Nanobody mutations against a bacterial HicB family protein

The site on this bacterial HicB family protein posed a problem of mixed chemistry. Aspartates and glutamates ran across its strands, loops and helix, interspersed with histidines, arginines and nonpolar patches. A binder had to cover those patches while accommodating charges of both signs.

Target sequence: MTNAMNYKGYFARIDFDGRDNIFVGHVLGVDDRISFHGETVTELTDDFHAAVDHYLSDCEQAGRKPQKPRQES

Starting nanobody (VHH), 116 residues: EVQLVESGGGLVQAGGSLGLSCSASGLIFSISLMGWYRQAPGKQREFVARILRSGSTKYADTVKGRFTISRDNAKNTVYLQMNSLKPEDTAVYYCSSLGAYNIRYWGQGTLVTVSS

Folding the sequences together gives this model.
């Protein structure tokens, strides 16, 4: 299984927070500090989708063009 | 940055109820996990409850069944409804959020005093 966490063209990095025993995700390729969380893969994935959707909605409401995800490492 | 501001603390009689709220502002894109911790005098800060953006909750055993955490994502506000309060619940209650790069944010705290 590769790192396949992407949604609507956005990709994310996943870390583990040992202080709270929770996974923390960071959306890549945007200057905005977009994070998401979950204790299970399902929770984490759902929160990732919600975080991206919220970012896109916020951009639309503000009249801002969403940043496109980076293609390079 | 995320700013967290608690409100609703005060003095309440044992067996009573009190509702706390915490408003988040700043970089709201990073606010996906919000929660409450508390610190009684002379004790370490302890976990109370947390809620994810999805509404998924977790509670400390000492408050389960008595406290309810909820959130209003449109207002970036988290609530802690405290019922059946005991003198042991007396503490400063802190709102907290876990942000990007595992940075944890804290509010200033709001004092809850439960008298016998």
């Amino acid at each position: 299984m590769t790192n396949a966490m992407n949604y609507k063209g956005y990709f994310a990095r996943i870390d583990f927070d040992g202080r709270d025993n929770i996974f923390v995700g960071h959306v890549l390729g945007v200057d905005d500090r977009i994070s998401f969380h979950g204790e299970t893969v399902t929770e984490l994935t759902d929160d990732f989708h919600a975080a991206v959707d919220h970012y896109l909605s916020d951009c639309e409401q503000a009249g801002r063009k969403p940043q496109k995800p980076r293609q390079e490492s | 940055e995320v700013q967290l501001v608690e409100s609703g603390g005060g003095l309440v009689q044992a067996g009573g109820s009190l509702g706390l709220s915490c408003s988040a502002s700043g970089l709201i894109f990073s606010i996906s996990l919000m929660g409450w911790y508390r610190q009684a005098p002379g004790k370490q800060r302890e976990f109370v409850a947390r809620i994810l953006r999805s509404g998924s909750t977790k509670y400390a055993d000492t408050v389960k069944g008595r406290f309810t955490i909820s959130r209003d994502n449109a207002k970036n506000t988290v609530y802690l409804q405290m019922n059946s309060l005991k003198p042991e619940d007396t503490a400063v209650y802190y709102c907290s959020s876990l942000g990007a790069y595992n940075i944890r944010y804290w509010g200033q705290g709001t004092l809850v005093t439960v008298s016998s």

All structures and binding outcomes here were in silico predictions, not measurements. Residues were numbered sequentially along each chain, without an antibody numbering scheme. In the starting model, the binder's CDR1 lay along the target strand around Ser35, CDR2 faced the helix around Asp47, and CDR3 reached toward Asp17 and Val24. Each trial made one mutation in the incumbent, the best design up to that point.

Trial 1 made S30H in CDR1, and our model estimated that it diminished binding. Binder Ser30 had used its backbone to hydrogen-bond with target Arg33 and Ser35. The histidine variant could not be placed reliably, so its contacts were unknown. A bulky ring may have fitted poorly where the chains ran so close.

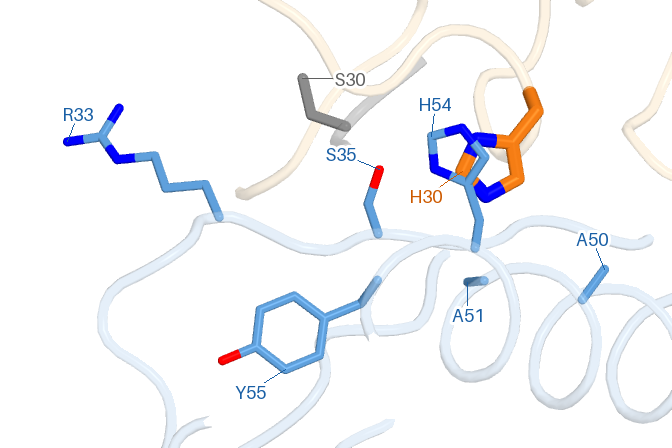
S30H laid onto the earlier design's pose near target Arg33 and Ser35, with the old side chain gray, the new one orange and target residues blue. Here and below, any dashes link polar atoms that lie close in one sampled model; the description keeps to bonds found in a majority of the models.

Trial 2 tested S56L in CDR2, which by the model's reckoning bound as well as the incumbent. Leucine exchanged the serine's hydrogen bond to target Glu43 for nonpolar contact with the same residue, suggesting that the bond was dispensable. Ser56 stayed.

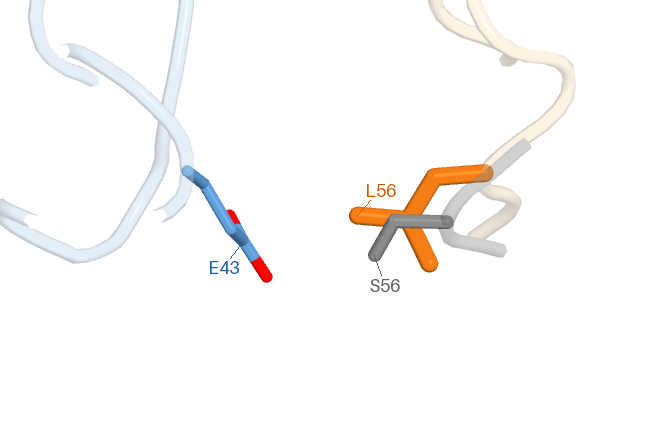
S56L beside target Glu43.

Carrying N102H in CDR3, the binder of trial 3 was predicted to bind better than the incumbent. Asn102 had touched target Val24 and bonded through its backbone to target Arg19. Histidine instead rested against target Asp17 and hydrogen-bonded to it. An imidazole can donate a hydrogen bond to a carboxylate while covering some surface, which probably explained the gain. N102H was carried forward.

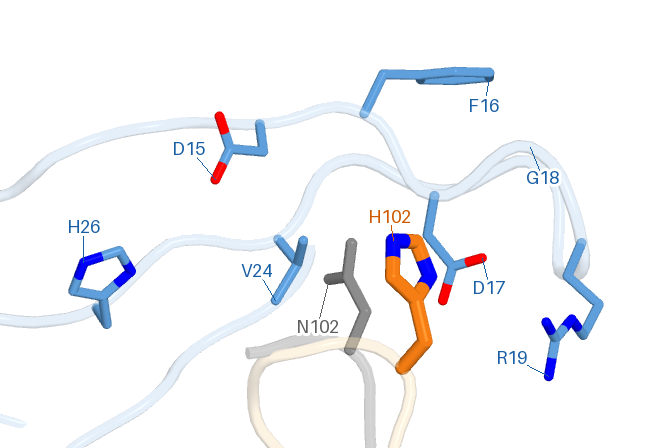
N102H among target Asp17, Arg19 and Val24.

In trial 4, G99P in CDR3 produced much weaker predicted binding. Gly99 had only grazed target Val24, Ser35 and His37, and the proline variant had no dependable placement. Proline restricts the backbone and removes its amide hydrogen, so the loop may have needed glycine's flexibility or small size.

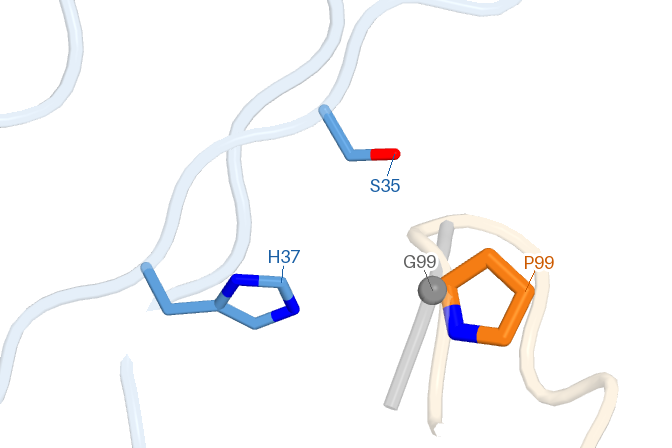
G99P near target Ser35 and His37.

With H102W in place in trial 5, modelled binding was weaker than for the incumbent. Tryptophan lay against target Asp15 and Asp17 but lost the hydrogen bond to Asp17, and binder Leu98 lost its packing against target His37. Together with trial 3, this suggested that a well-placed donor mattered more here than ring area. His102 stayed.

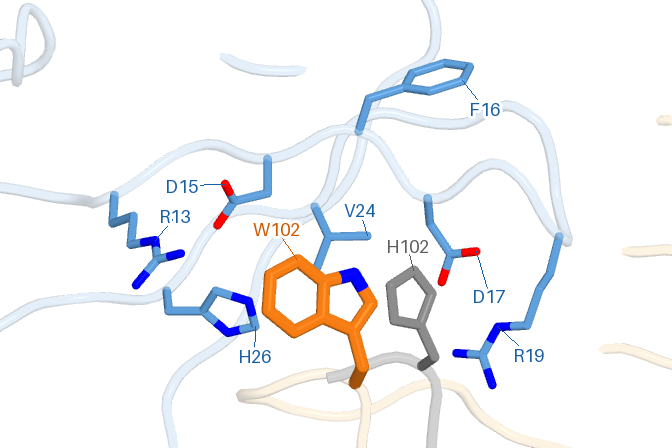
H102W near target Asp15 and Asp17.

For trial 6, our model estimated that S56D sharply diminished binding. Binder Ser56 had touched and hydrogen-bonded to target Glu43, and the aspartate variant settled into no trustworthy pose. Since neutral leucine had been tolerated, repulsion between carboxylates was the likely cause.

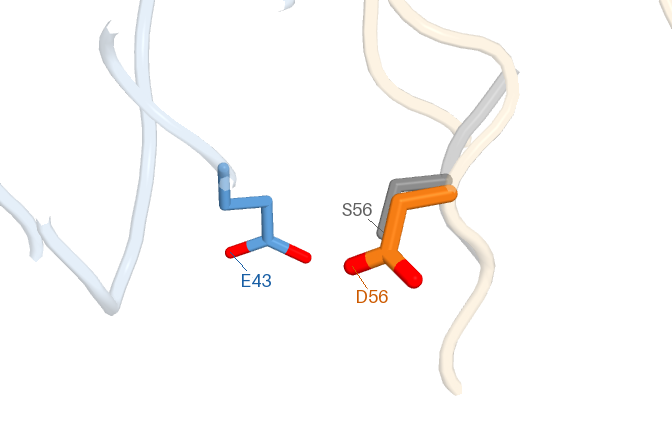
S56D laid onto the earlier design's pose beside target Glu43.

Trial 7 made S32R in CDR1, by the model's reckoning a weaker binder than the incumbent. Ser32 had nestled against target Phe36 and His37, hydrogen-bonding to His37 and Asp47. Arginine formed a salt bridge with Asp47 and touched target Ser35 and Ala51, but gave up the bonds to His37. The new charge pair apparently could not replace the close fit of a small hydroxyl.

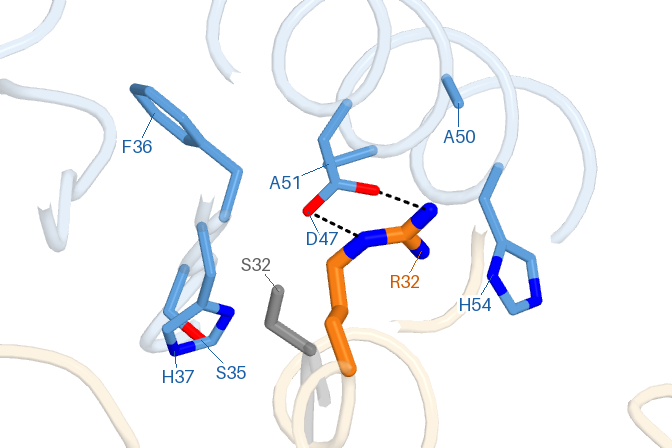
S32R among target Ser35, His37, Asp47 and Ala51.

Carrying S30D, the binder of trial 8 was expected to bind better than the incumbent. Aspartate kept the serine's backbone bonds to target Arg33 and Ser35, adding a salt bridge to Arg33 and a side-chain hydrogen bond to Ser35. Binder Ala100 and Tyr101 also came to rest against that arginine. Unlike histidine, a short acid seemed to complement the local charge without disturbing the backbone pairing. S30D joined N102H in the incumbent.

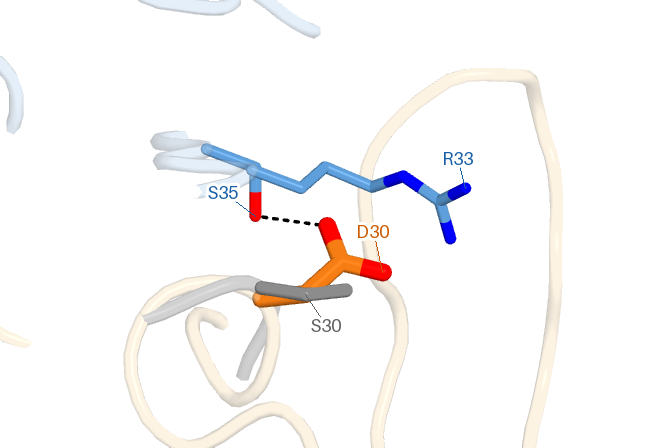
S30D with target Arg33 and Ser35.

In trial 9, F29D in CDR1 produced weaker computed binding. The phenylalanine had lain among target Asp32, Ile34, His54, Tyr55 and Asp58. Aspartate retained the Ile34 contact and a backbone bond to target Ser35, but lost the aromatic neighbours and brought negative charge close to Asp32 and Asp58. Lost packing and repulsion probably both contributed.

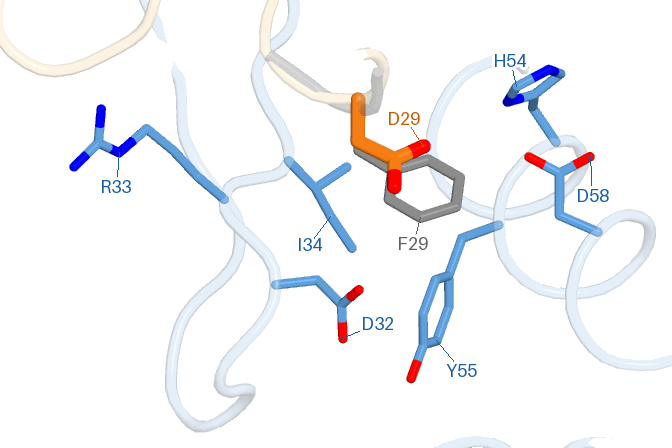
F29D among target Asp32, Ile34, His54, Tyr55 and Asp58.

With S54K in CDR2, predicted binding in trial 10 was weaker than for the incumbent. Binder Ser54 had sat against target Asp46 and Asp47, its backbone bonded to Asp47. Lysine formed no salt bridge with either and touched target Ala50 instead, while binder Arg50 lost its bridge to target Glu43. The long side chain seemed to disturb the loop's seating despite its complementary charge.

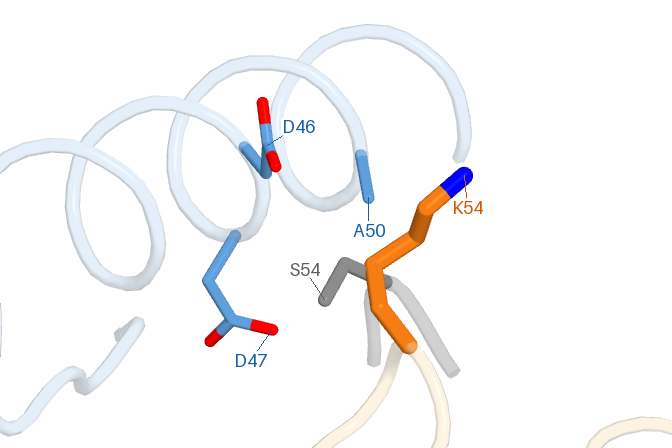
S54K near target Asp46, Asp47 and Ala50.

In trial 11, our model estimated that L33E in CDR1 greatly diminished binding. Glutamate kept the leucine's contact with target His37 and even added a hydrogen bond to it, although binder Ser32 lost its bond to the backbone of target Ser35. The contacts alone did not explain so large a fall. Stripping water from a carboxylate may have cost more than the new bond returned.

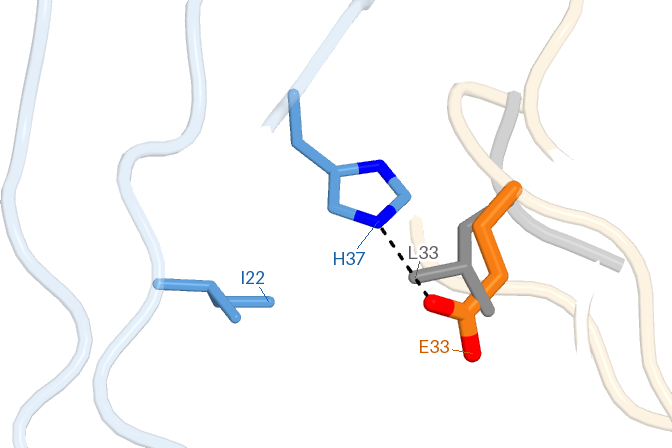
L33E near target Ile22 and His37.

Trial 12 tested R53I in CDR2, by the model's reckoning a stronger binder than the incumbent. Arg53 had hydrogen-bonded to target His54 and the backbone of target Ser35. Isoleucine gave up those bonds but preserved the packing against target Ala50, Ala51 and His54 and the backbone bond to Asp47. Binder Ser54 also gained a hydrogen bond to target Asp47. A compact hydrocarbon plausibly suited this alanine patch better than a flexible, charged side chain. R53I was kept alongside S30D and N102H.

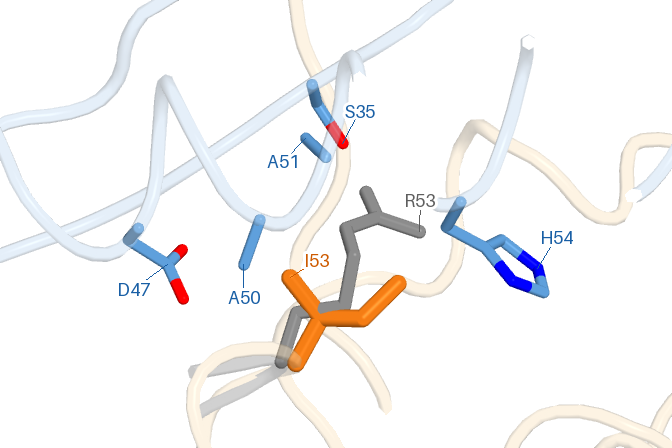
R53I against target Asp47, Ala50, Ala51 and His54.

Carrying I31Q in CDR1, the binder of trial 13 was predicted to bind far worse than the incumbent. Ile31 had merely brushed target Ser35, whereas glutamine touched target Ile34 and made a backbone bond to Ser35. However, binder Phe29 lost its own bond to Ser35 and its contacts with target Asp32 and Ile34, and binder Asp30 came close to the like charge of target Asp58. The isoleucine had probably been holding the loop in shape.

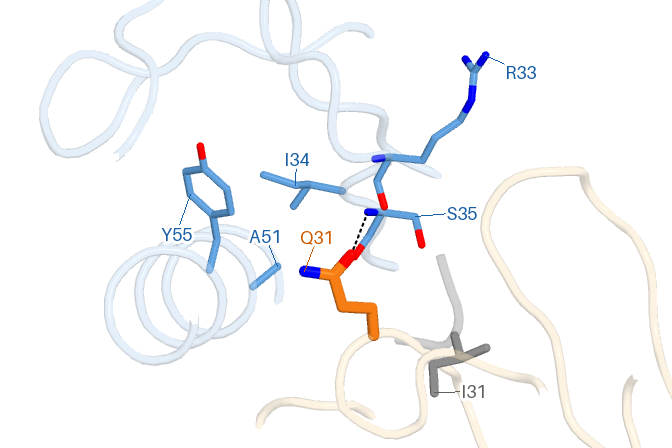
I31Q near target Ile34 and Ser35.

In trial 14, L33P produced much weaker modelled binding. Proline still touched target His37, but binder Ser32 lost its bond to the backbone of target Ser35, and binder Leu98 lost its bond to His37. Both substitutions at this position had thus kept the direct contact yet fared badly, suggesting that leucine also supported its neighbours.

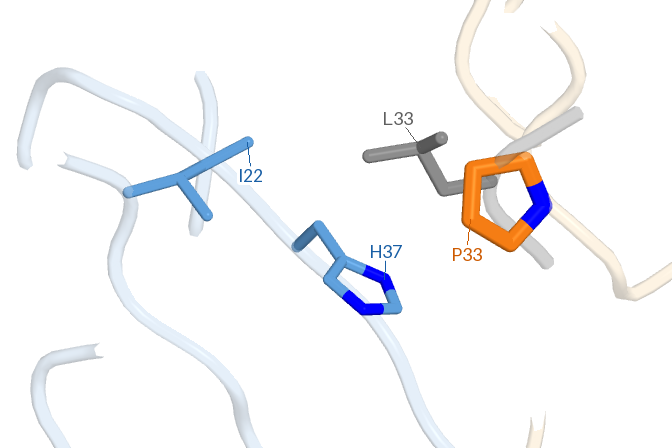
L33P near target Ile22 and His37.

With A100G in CDR3, computed binding in trial 15 was about the same as for the incumbent. Alanine had rested against target His26 and Arg33, while glycine only skimmed the nearby strands. Binder His102 picked up contact with target Val24. The methyl group seemed to contribute little on balance, and Ala100 was retained.

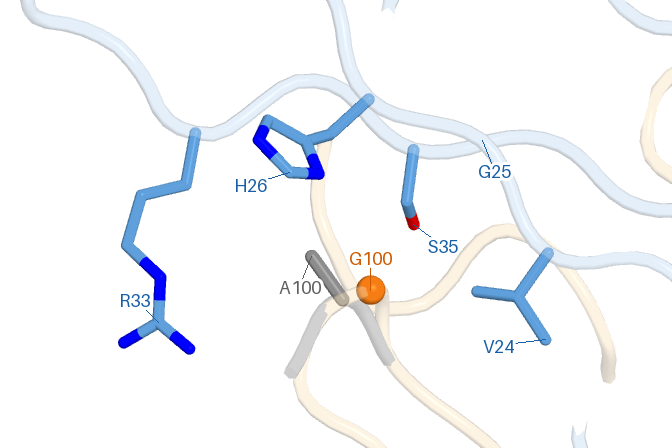
A100G near target Val24, His26, Arg33 and Ser35.

For trial 16, our model estimated that R50L in CDR2 severely diminished binding. The arginine had formed salt bridges with target Glu39 and Glu43, and leucine made no lasting contact with the target. Binder Lys58 bridged to Glu43 instead, but contacts as far away as CDR1 were lost. This acidic patch appeared to need arginine's reach and charge.

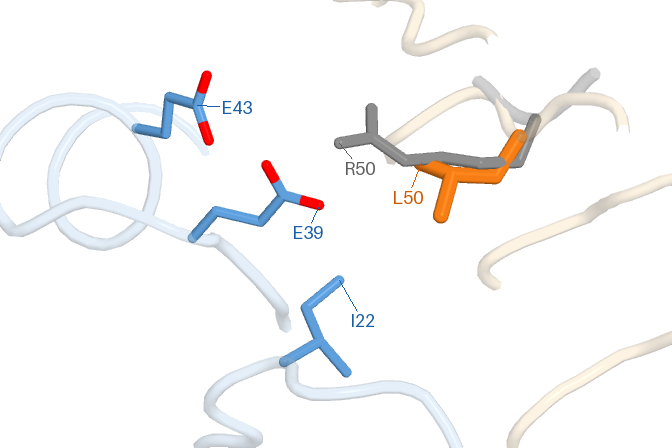
R50L near target Glu39 and Glu43.

Trial 17 made F29Q, by the model's reckoning a weaker binder than the incumbent. Glutamine touched target Ile34 and Tyr55 but lost the phenylalanine's contacts with Asp32, His54 and Asp58, along with the backbone bond to Ser35. Because a neutral replacement also fell short, the result of trial 9 probably reflected loss of the ring as well as charge.

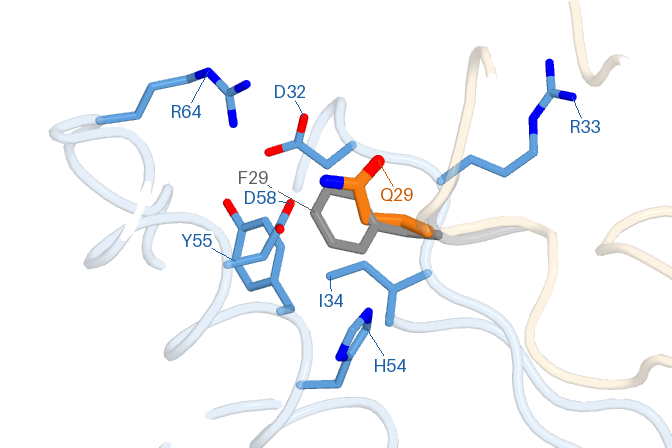
F29Q among target Asp32, Ile34, His54, Tyr55 and Asp58.

Carrying L52F in CDR2, the binder of trial 18 was expected to bind far worse than the incumbent. Leucine had fitted among target His37, Glu43 and Asp47. Phenylalanine left Glu43 and reached target Ile22 and Gly38, while binder Phe29 lost contact with target Asp32 and Ile34 and its bond to Ser35. The larger ring seemed to shift the binder at CDR1's expense.

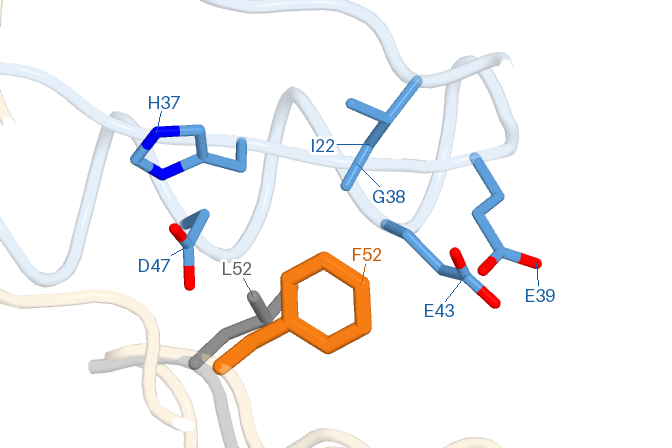
L52F among target Ile22, His37, Gly38, Glu43 and Asp47.

In trial 19, S54W produced much weaker predicted binding. Tryptophan kept the contacts with target Asp46 and Asp47 and added packing and a hydrogen bond at target Glu43, but lost the serine's side-chain bond to Asp47. These changes did not readily account for the size of the loss. As with lysine, a large residue appeared ill suited to this spot on the helix.

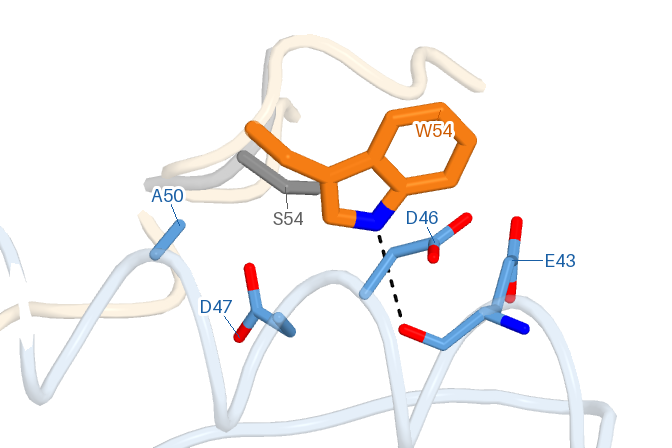
S54W near target Glu43, Asp46 and Asp47.

The best design overall was the incumbent from trial 12, carrying S30D, R53I and N102H. It was predicted to bind far better than the starting nanobody, and its interface was modelled with confidence.

Final sequence: EVQLVESGGGLVQAGGSLGLSCSASGLIFDISLMGWYRQAPGKQREFVARILISGSTKYADTVKGRFTISRDNAKNTVYLQMNSLKPEDTAVYYCSSLGAYHIRYWGQGTLVTVSS

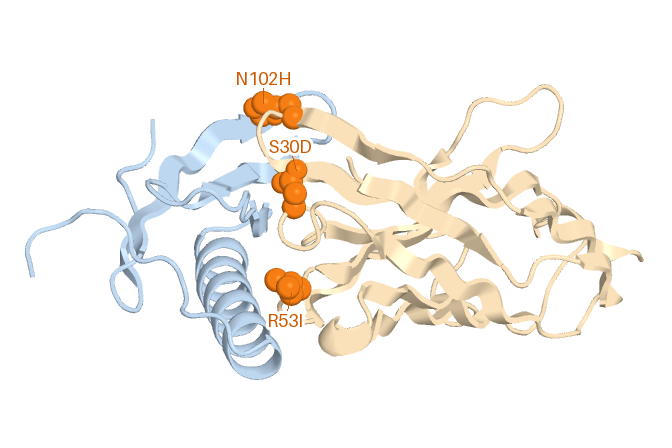
The final complex, with the target pale blue, the binder pale orange and the side chains that differ from the start as orange spheres.

The predictions favored a CDR1 held closely against target Arg33 through His37. That meant an aromatic ring at binder position 29 for target Ile34, His54 and Tyr55, a short acid at 30 for target Arg33, and a small hydroxyl at 32 for target His37. Hydrophobic Ile31 and Leu33 appeared to support this arrangement. In CDR2 they favored arginine at 50 for target Glu39 and Glu43, leucine at 52, a compact hydrophobe at 53 over target Ala50 and Ala51, and serine at 54 against target Asp47. In CDR3 they favored glycine at 99 and histidine at 102 as a donor to target Asp17. Binder Leu98 against target His37 and Arg104 paired with target Asp20 also belonged to the interface, but went untested.

Binder positions 56 and 100 allowed some latitude. The predictions disfavored acids at 29, 33 and 56, proline at 33 and 99, glutamine at 29 and 31, and added bulk at 30, 32, 52, 54 and 102. Opposite charge alone was not enough on this acidic surface, and the favored side chains were those that matched their immediate partners while leaving the loops seated.